User: Which surface of this calcium-binding protein does the minibinder cover?

Target: MVEEAIVDCYNESEQVTGLYTMIEDNLAVPFETTVLGVPVTVVRVQLTLRDEIVAVCRRAGTRQTVPLLDLPLPSPPPAGSEWIAAYHHWRRGG

Starting binder: MPKKPSDKELKKMIKEIEEKYKKKFMKEGLSPYNDAVSDFLNLAKKYRLKGSEMLSVLDEKERIDLSFAKNSFREYDEELDAA

Here is the predicted structure of the unmutated complex.
Amino acid sequence: MVEEAIVDCYNESEQVTGLYTMIEDNLAVPFETTVLGVPVTVVRVQLTLRDEIVAVCRRAGTRQTVPLLDLPLPSPPPAGSEWIAAYHHWRRGG
Amino acid sequence: MPKKPSDKELKKMIKEIEEKYKKKFMKEGLSPYNDAVSDFLNLAKKYRLKGSEMLSVLDEKERIDLSFAKNSFREYDEELDAA
Repeated sequence: MVEEAIVDCYNESEQVTGLYTMIEDNLAVPFETTVLGVPVTVVRVQLTLRDEIVAVCRRAGTRQTVPLLDLPLPSPPPAGSEWIAAYHHWRRGG
Repeated sequence: MPKKPSDKELKKMIKEIEEKYKKKFMKEGLSPYNDAVSDFLNLAKKYRLKGSEMLSVLDEKERIDLSFAKNSFREYDEELDAA
């Protein structure tokens, strides 16, 4: 999983971009999660200028970006969530 | 400088902030997200705690509710370690 996303990547910025591409292509959105136990909807992912993958979350007509790894996965998890797990693993250094 | 609270007192303070912002998020949506993060960080700062120390009084299920601020707690702790 992680190796597939970072093939031929030589630095952390390229590696995160590879993981982001796999998440963007494979993660089924929209899906429901929680912020402080309150239901919210993840509608897409973004890569920030600081090379962080964030989820765009919506509730009650408002929108907020939240670090993707700060959000609990629902049960059952959305299709493609294995790439979120790969990003978790990459963040921990392997 | 305030006296450091017991684990039970700290857990109660955390839960009070949680209830305040759960109500706001239910009613107003996510606009108060940054205010919530700030209030949790300010609790840690008041008692000169790392965010990790503050979270340690919670069990795994309780920490899930605070996962939304986990990156902010990590950055705060790193700033303290660098100082």

Model: It covers a hydrophobic patch formed by the target's V35, L36, V38 and V40, the strands carrying C57 to R59 and T62 to P67, and the stretch from D70 to P72. The target's R50, E52 and R91 add charge at the rim. The binder reaches this surface with its first, second and fourth helices. All structures and binding outcomes here are computed, not measured.

User: Each change is to the binder and is compared with the parent, the best design so far. What's the likely effect of R74->A?

Model: Likely a large loss in binding. The binder's R74, in helix 4, lies near the target's R91, so alanine might seem a way to relieve repulsion. Yet A74 makes no lasting contact, and the binder's K22 and L30 lose some of theirs, although its E28 gains a backbone hydrogen bond to the target's T62. The local contacts don't explain the loss.

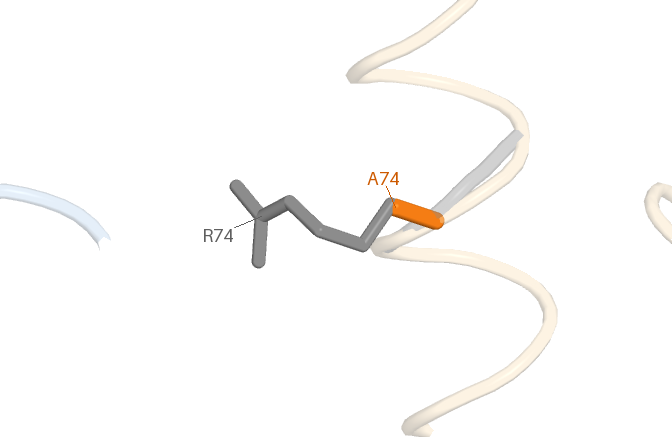
R74->A, with the parent overlaid on the mutant's pose and no target residue near enough to draw; close-ups show old side chains in gray, new ones in orange and target residues in blue. Throughout, dashed lines are the polar contacts of just the one model drawn; the text goes by what most predictions agree on, which may be fewer bonds.

User: Does S67->I improve binding to the target?

Model: No, binding is predicted to be much worse. The binder's S67, in helix 4, hydrogen bonds to the backbone of the target's D70. Isoleucine has no hydroxyl for that bond and leans on the target's P72, which the binder's I64 no longer reaches. The added bulk seems a poor trade.

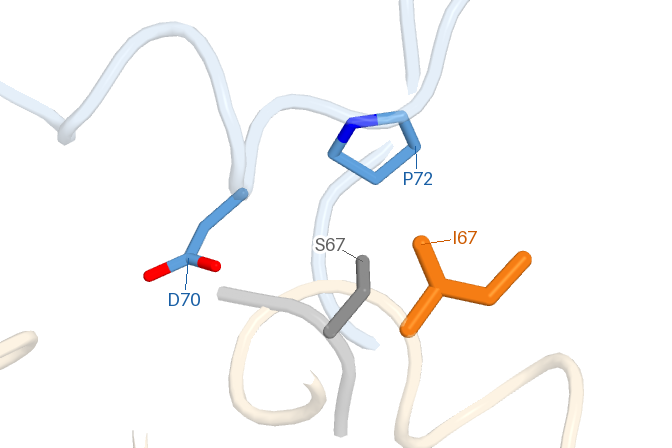
S67->I beside the target's D70 and P72.

User: Choose one label for A69->D: beneficial, detrimental, or neutral.

Model: Strongly detrimental, by prediction. The binder's A69, in helix 4, only grazes the target's D70, and with aspartate there the complex can't be placed reliably. Bringing two negative charges together is a plausible cause.

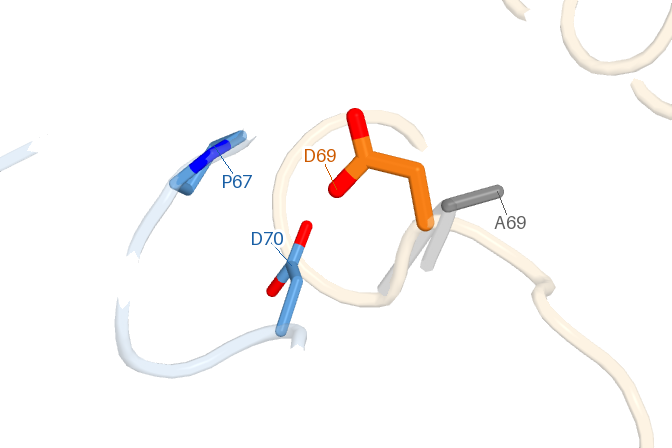
A69->D, overlaid on the parent's pose, with the target's P67 and D70.

User: What's K22->A likely to do to binding?

Model: Likely diminish it sharply. The binder's K22, in helix 1, rests against the target's L36 and V38, and the alanine mutant has no dependable binding pose. Lysine has a long hydrocarbon stem beneath its charge, which probably covers these residues in a way a methyl group can't.

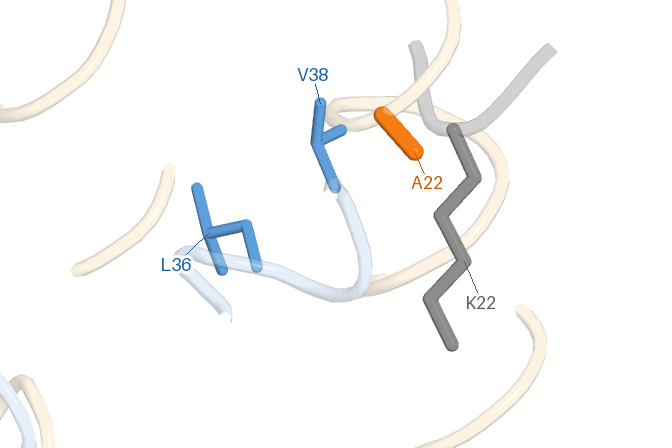
K22->A with the target's L36 and V38.

User: What's the likely effect of L66->T?

Model: Likely a loss in binding. The binder's L66, in helix 4, brushes the target's L36, whereas threonine brushes P72 and L73. The binder's Y33 and A69 gain hydrogen bonds to the target's D70, but its E18 leaves the target's L36 and its L30 leaves R59 and T62. Threonine is less suited to helices and may shift how the binder sits.

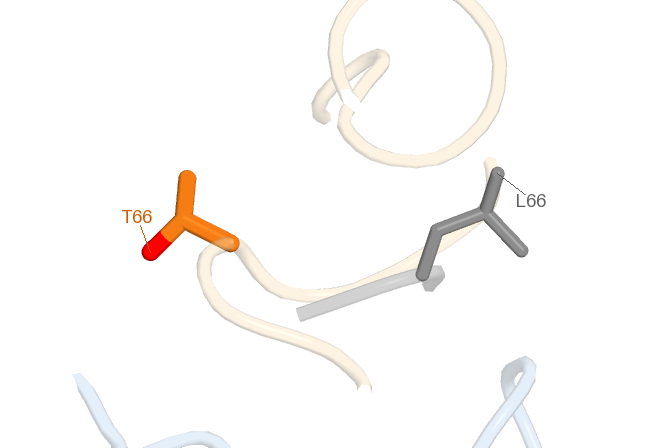
L66->T, with the parent overlaid on the mutant's pose and no target residue near enough to draw.

User: Does M26->L improve binding?

Model: No, it's predicted to be roughly neutral. The binder's M26, in helix 1, touches the target's V38 and R59. Leucine gives up the packing against R59 but keeps V38 and the backbone hydrogen bond to R59, which appears to be enough. The parent keeps methionine.

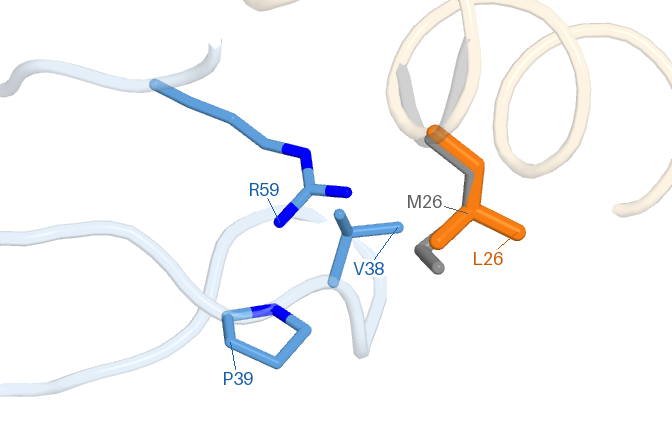
M26->L with the target's V38, P39 and R59.

User: Is N71->P beneficial, detrimental, or neutral?

Model: Detrimental, in the prediction. The binder's N71, in helix 4, lies against the target's P67, bonds through its backbone to D70 and hydrogen bonds to R91. Proline touches P67 and D70 but makes neither bond, and the binder's F68 also loses its backbone bond to D70. Proline's rigid ring and missing amide hydrogen probably disturb this stretch of backbone.

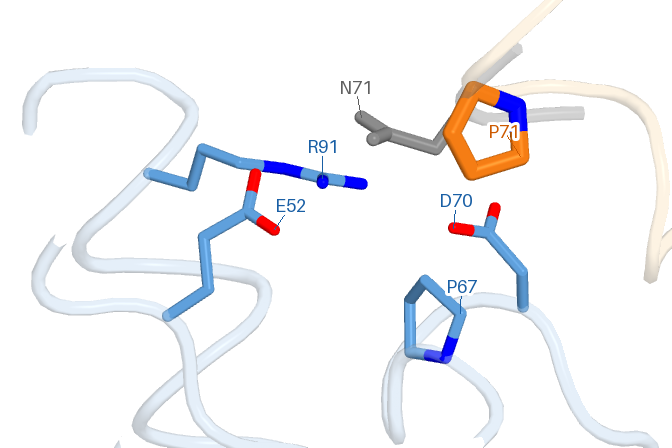
N71->P among the target's E52, P67, D70 and R91.

User: What's Y33->L likely to do?

Model: Likely diminish binding. The binder's Y33, in helix 2, spans the target's Q64 and V66, while leucine reaches only Q64. The binder's L30 also loses the target's C57 and R59, and its F25 loses a backbone bond to R59. The broad tyrosine ring may help seat this side of the interface.

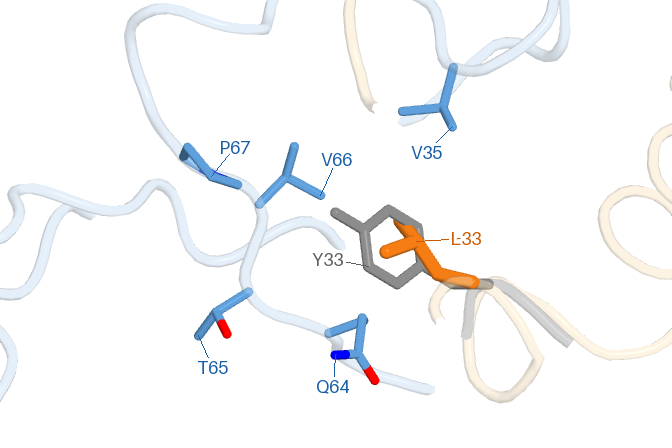
Y33->L with the target's V35 and Q64 through P67.

User: What's the likely effect of S67->L?

Model: Likely a large loss in binding. Like isoleucine, leucine trades the hydrogen bond to the target's D70 backbone for contact with P72, and the binder's I64 again loses P72. The two mutants together suggest that this spot needs serine's small size, its hydroxyl, or both.

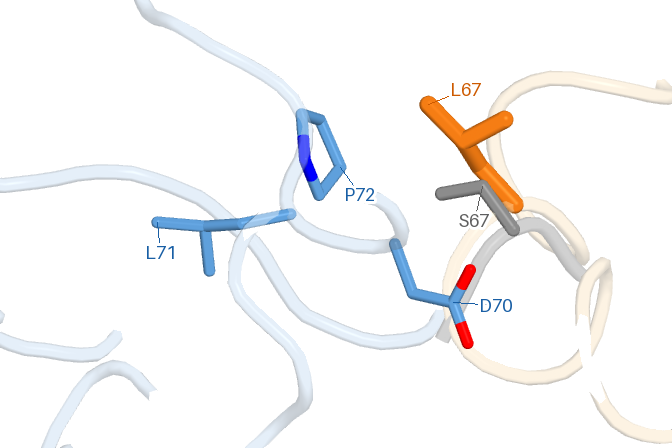
S67->L with the target's D70, L71 and P72.

User: Does E75->Q improve binding?

Model: No, the prediction is about level. The binder's E75, in helix 4, forms a salt bridge with the target's R50 but also sits near the negative E52. Glutamine only skims E52. Losing an attraction and a repulsion together may cancel out, and the parent keeps glutamate.

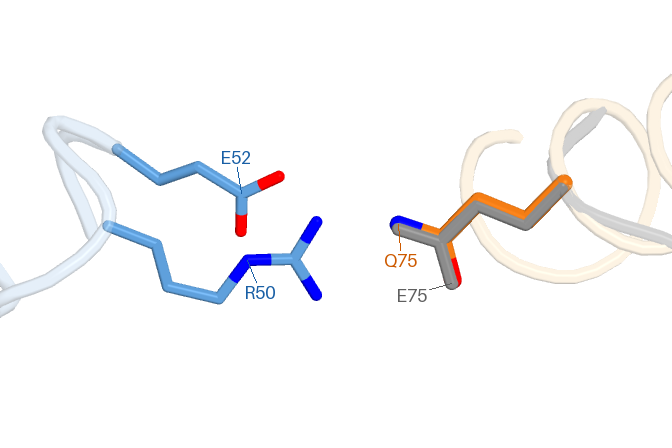
E75->Q with the target's R50 and E52.

User: Which label fits E18->V: beneficial, detrimental, or neutral?

Model: Strongly detrimental, as modelled. The binder's E18, in helix 1, lies against the target's L36. Valine looks like a natural partner for leucine, yet no trustworthy pose emerges. Its branching next to the backbone may suit the helix or the available space poorly.

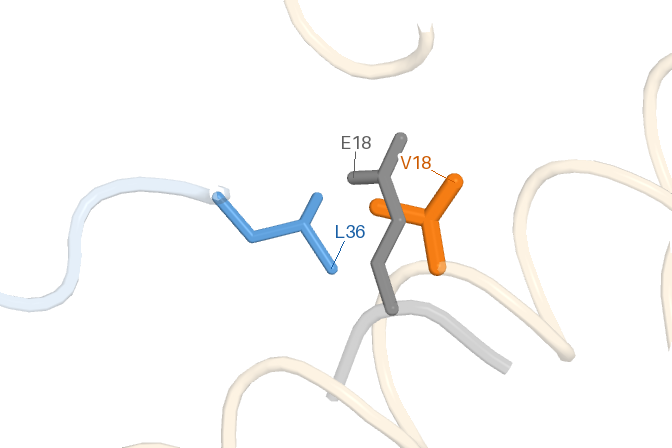
E18->V beside the target's L36.

User: What's N71->H likely to do to binding?

Model: Likely next to nothing. Histidine keeps the contact with the target's P67 and the backbone bond to D70, and hydrogen bonds to E52 in place of R91. Set beside proline, this suggests that the backbone bonding matters more than the side chain's partner. Asparagine stays in the parent.

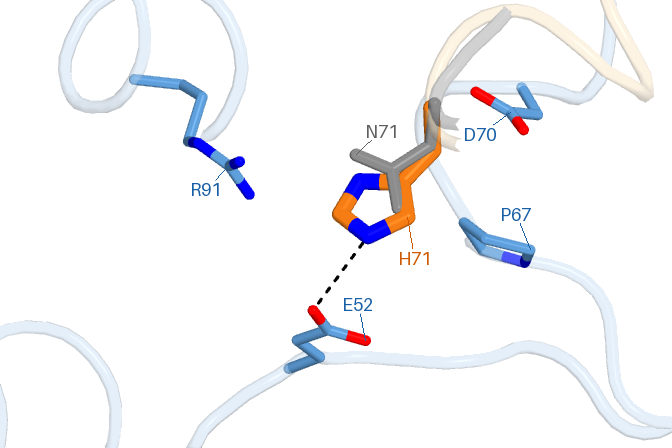
N71->H among the target's E52, P67, D70 and R91.

User: What's the likely effect of F25->L?

Model: Likely a gain in binding, and this mutant becomes the parent. The binder's F25, in helix 1, sits on the target's V35, L36 and V38, with a backbone hydrogen bond to R59. Leucine keeps all of these, while the binder's M26 stops packing against the target's R59 and its L30 leaves V35. No new contact explains the gain, but a smaller aliphatic side chain may fit the patch more comfortably.

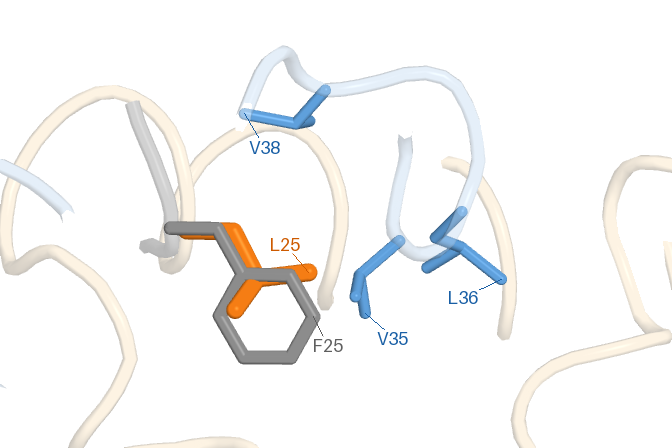
F25->L with the target's V35, L36 and V38.

User: Does N42->D improve binding?

Model: No, it's expected to be roughly neutral. The binder's position 42, in helix 2, has no persistent contact with the target as either residue, so the added charge probably goes unfelt. The change isn't kept.

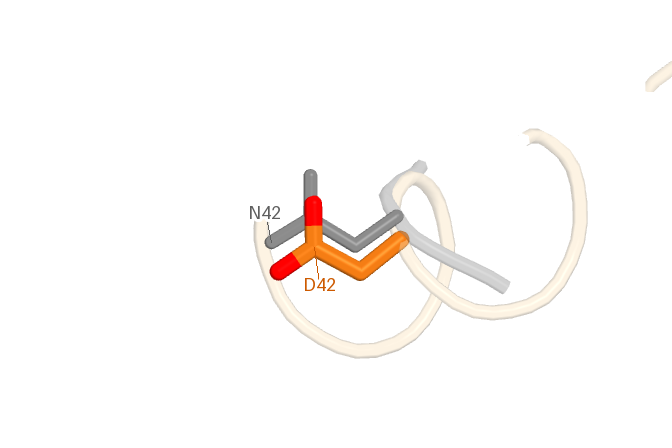
N42->D, with no target residue near enough to draw.

User: Choose one label for K70->L: beneficial, detrimental, or neutral.

Model: Neutral, by prediction. The binder's K70, in helix 4, hydrogen bonds to the backbone of the target's L69, while leucine merely grazes the target's D70. The binder's R74 gains contact with the target's R91, and its K22 loses V38. The lysine's bond seems dispensable, but the parent stays as it is.

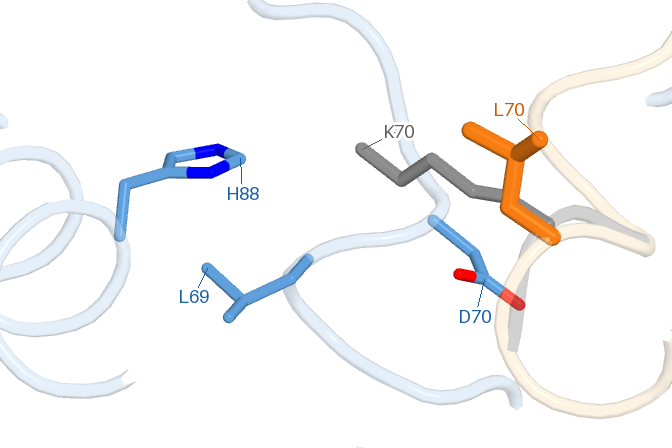
K70->L with the target's L69, D70 and H88.

User: What's E18->A likely to do to binding?

Model: Likely enhance it, so it joins F25->L in the parent. Alanine touches the target's L36 more lightly than glutamate does, but the binder's D65 now settles against L36 and forms a hydrogen bond with it, backbone to backbone. A small, helix-friendly residue may allow a closer approach. That would fit valine's poor showing, though valine is tested with F25 still present.

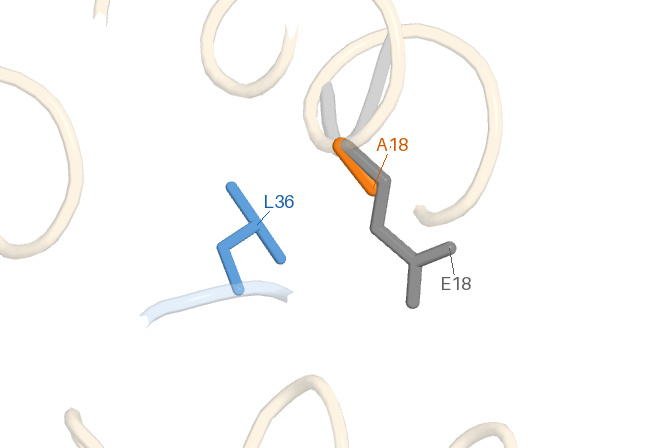
E18->A beside the target's L36.

User: What's the likely effect of Y33->H?

Model: Likely a large loss in binding. Where the binder's tyrosine covers the target's Q64 and V66, histidine leaves the complex without a reliable pose. Its ring is smaller and more polar. Since leucine also falls short, neither a ring nor hydrophobicity alone seems sufficient.

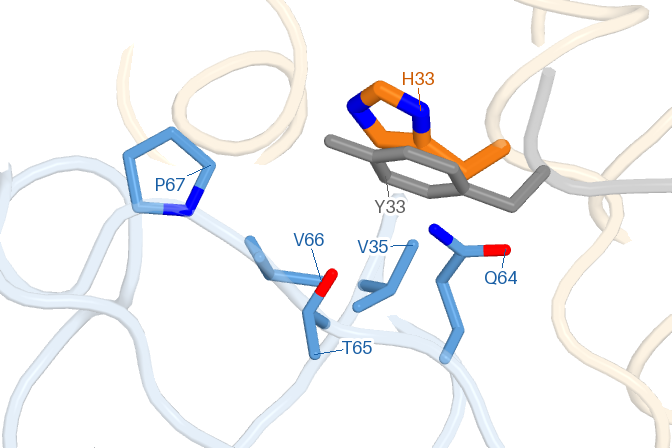
Y33->H, overlaid on the parent's pose, with the target's V35 and Q64 through P67.

User: Does L25->Q improve binding?

Model: No, binding is predicted to be far worse. The binder's L25 nestles against the target's V35, L36 and V38, and with glutamine no convincing pose is found. Phenylalanine and leucine both suit this patch, so the likely problem is burying a polar amide among nonpolar side chains.

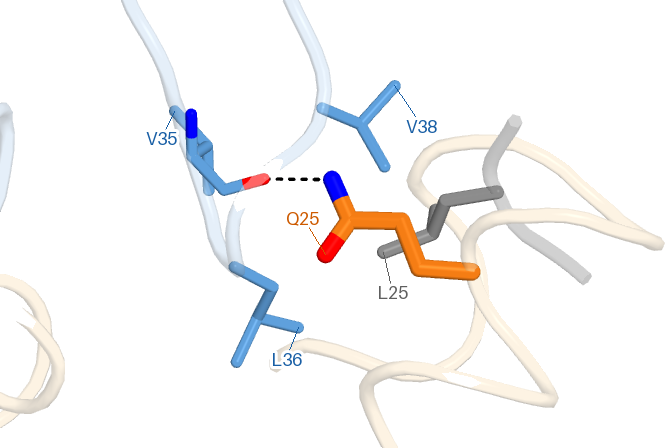
L25->Q with the target's V35, L36 and V38.

User: Which design comes out best overall?

Model: The one carrying E18->A+F25->L. It is predicted to bind better than the starting design, with a confidently modelled interface.

Its sequence: MPKKPSDKELKKMIKEIAEKYKKKLMKEGLSPYNDAVSDFLNLAKKYRLKGSEMLSVLDEKERIDLSFAKNSFREYDEELDAA

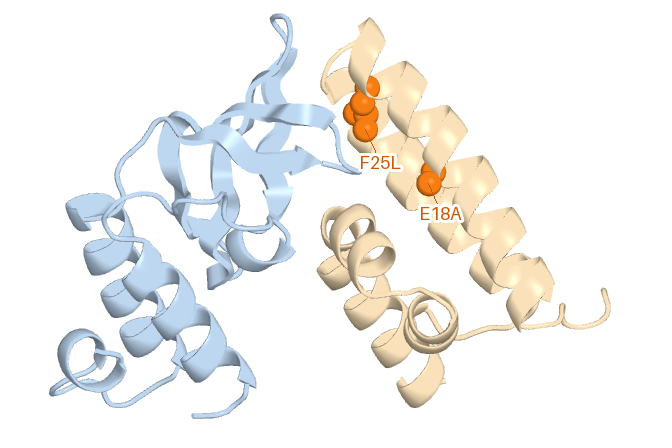
The final complex, with the target in pale blue, the binder in pale orange and the side chains that differ from the start as orange spheres.

User: So what does this target want from a binder?

Model: The predictions favor nonpolar cover for the target's V35, L36 and V38. On the binder, that means leucine at 25, a long side chain such as lysine at 22, and methionine or leucine at 26, with little bulk at 18, where alanine does best. Tyrosine is preferred at 33, across the target's Q64 and V66. The binder's L30 and F68 also make broad contacts, though neither is varied.

The predictions also favor hydrogen bonds to the target's D70, from serine at binder position 67 and from the backbone at 68 and 71, where asparagine or histidine serves. Binder positions 42, 70 and 75 tolerate the changes tried, while L66 and R74 are better left alone despite their modest contacts. The things to avoid on the binder are valine at 18, alanine at 22, a polar side chain at 25, smaller substitutes at 33, bulky hydrophobics at 67, negative charge at 69 and proline at 71.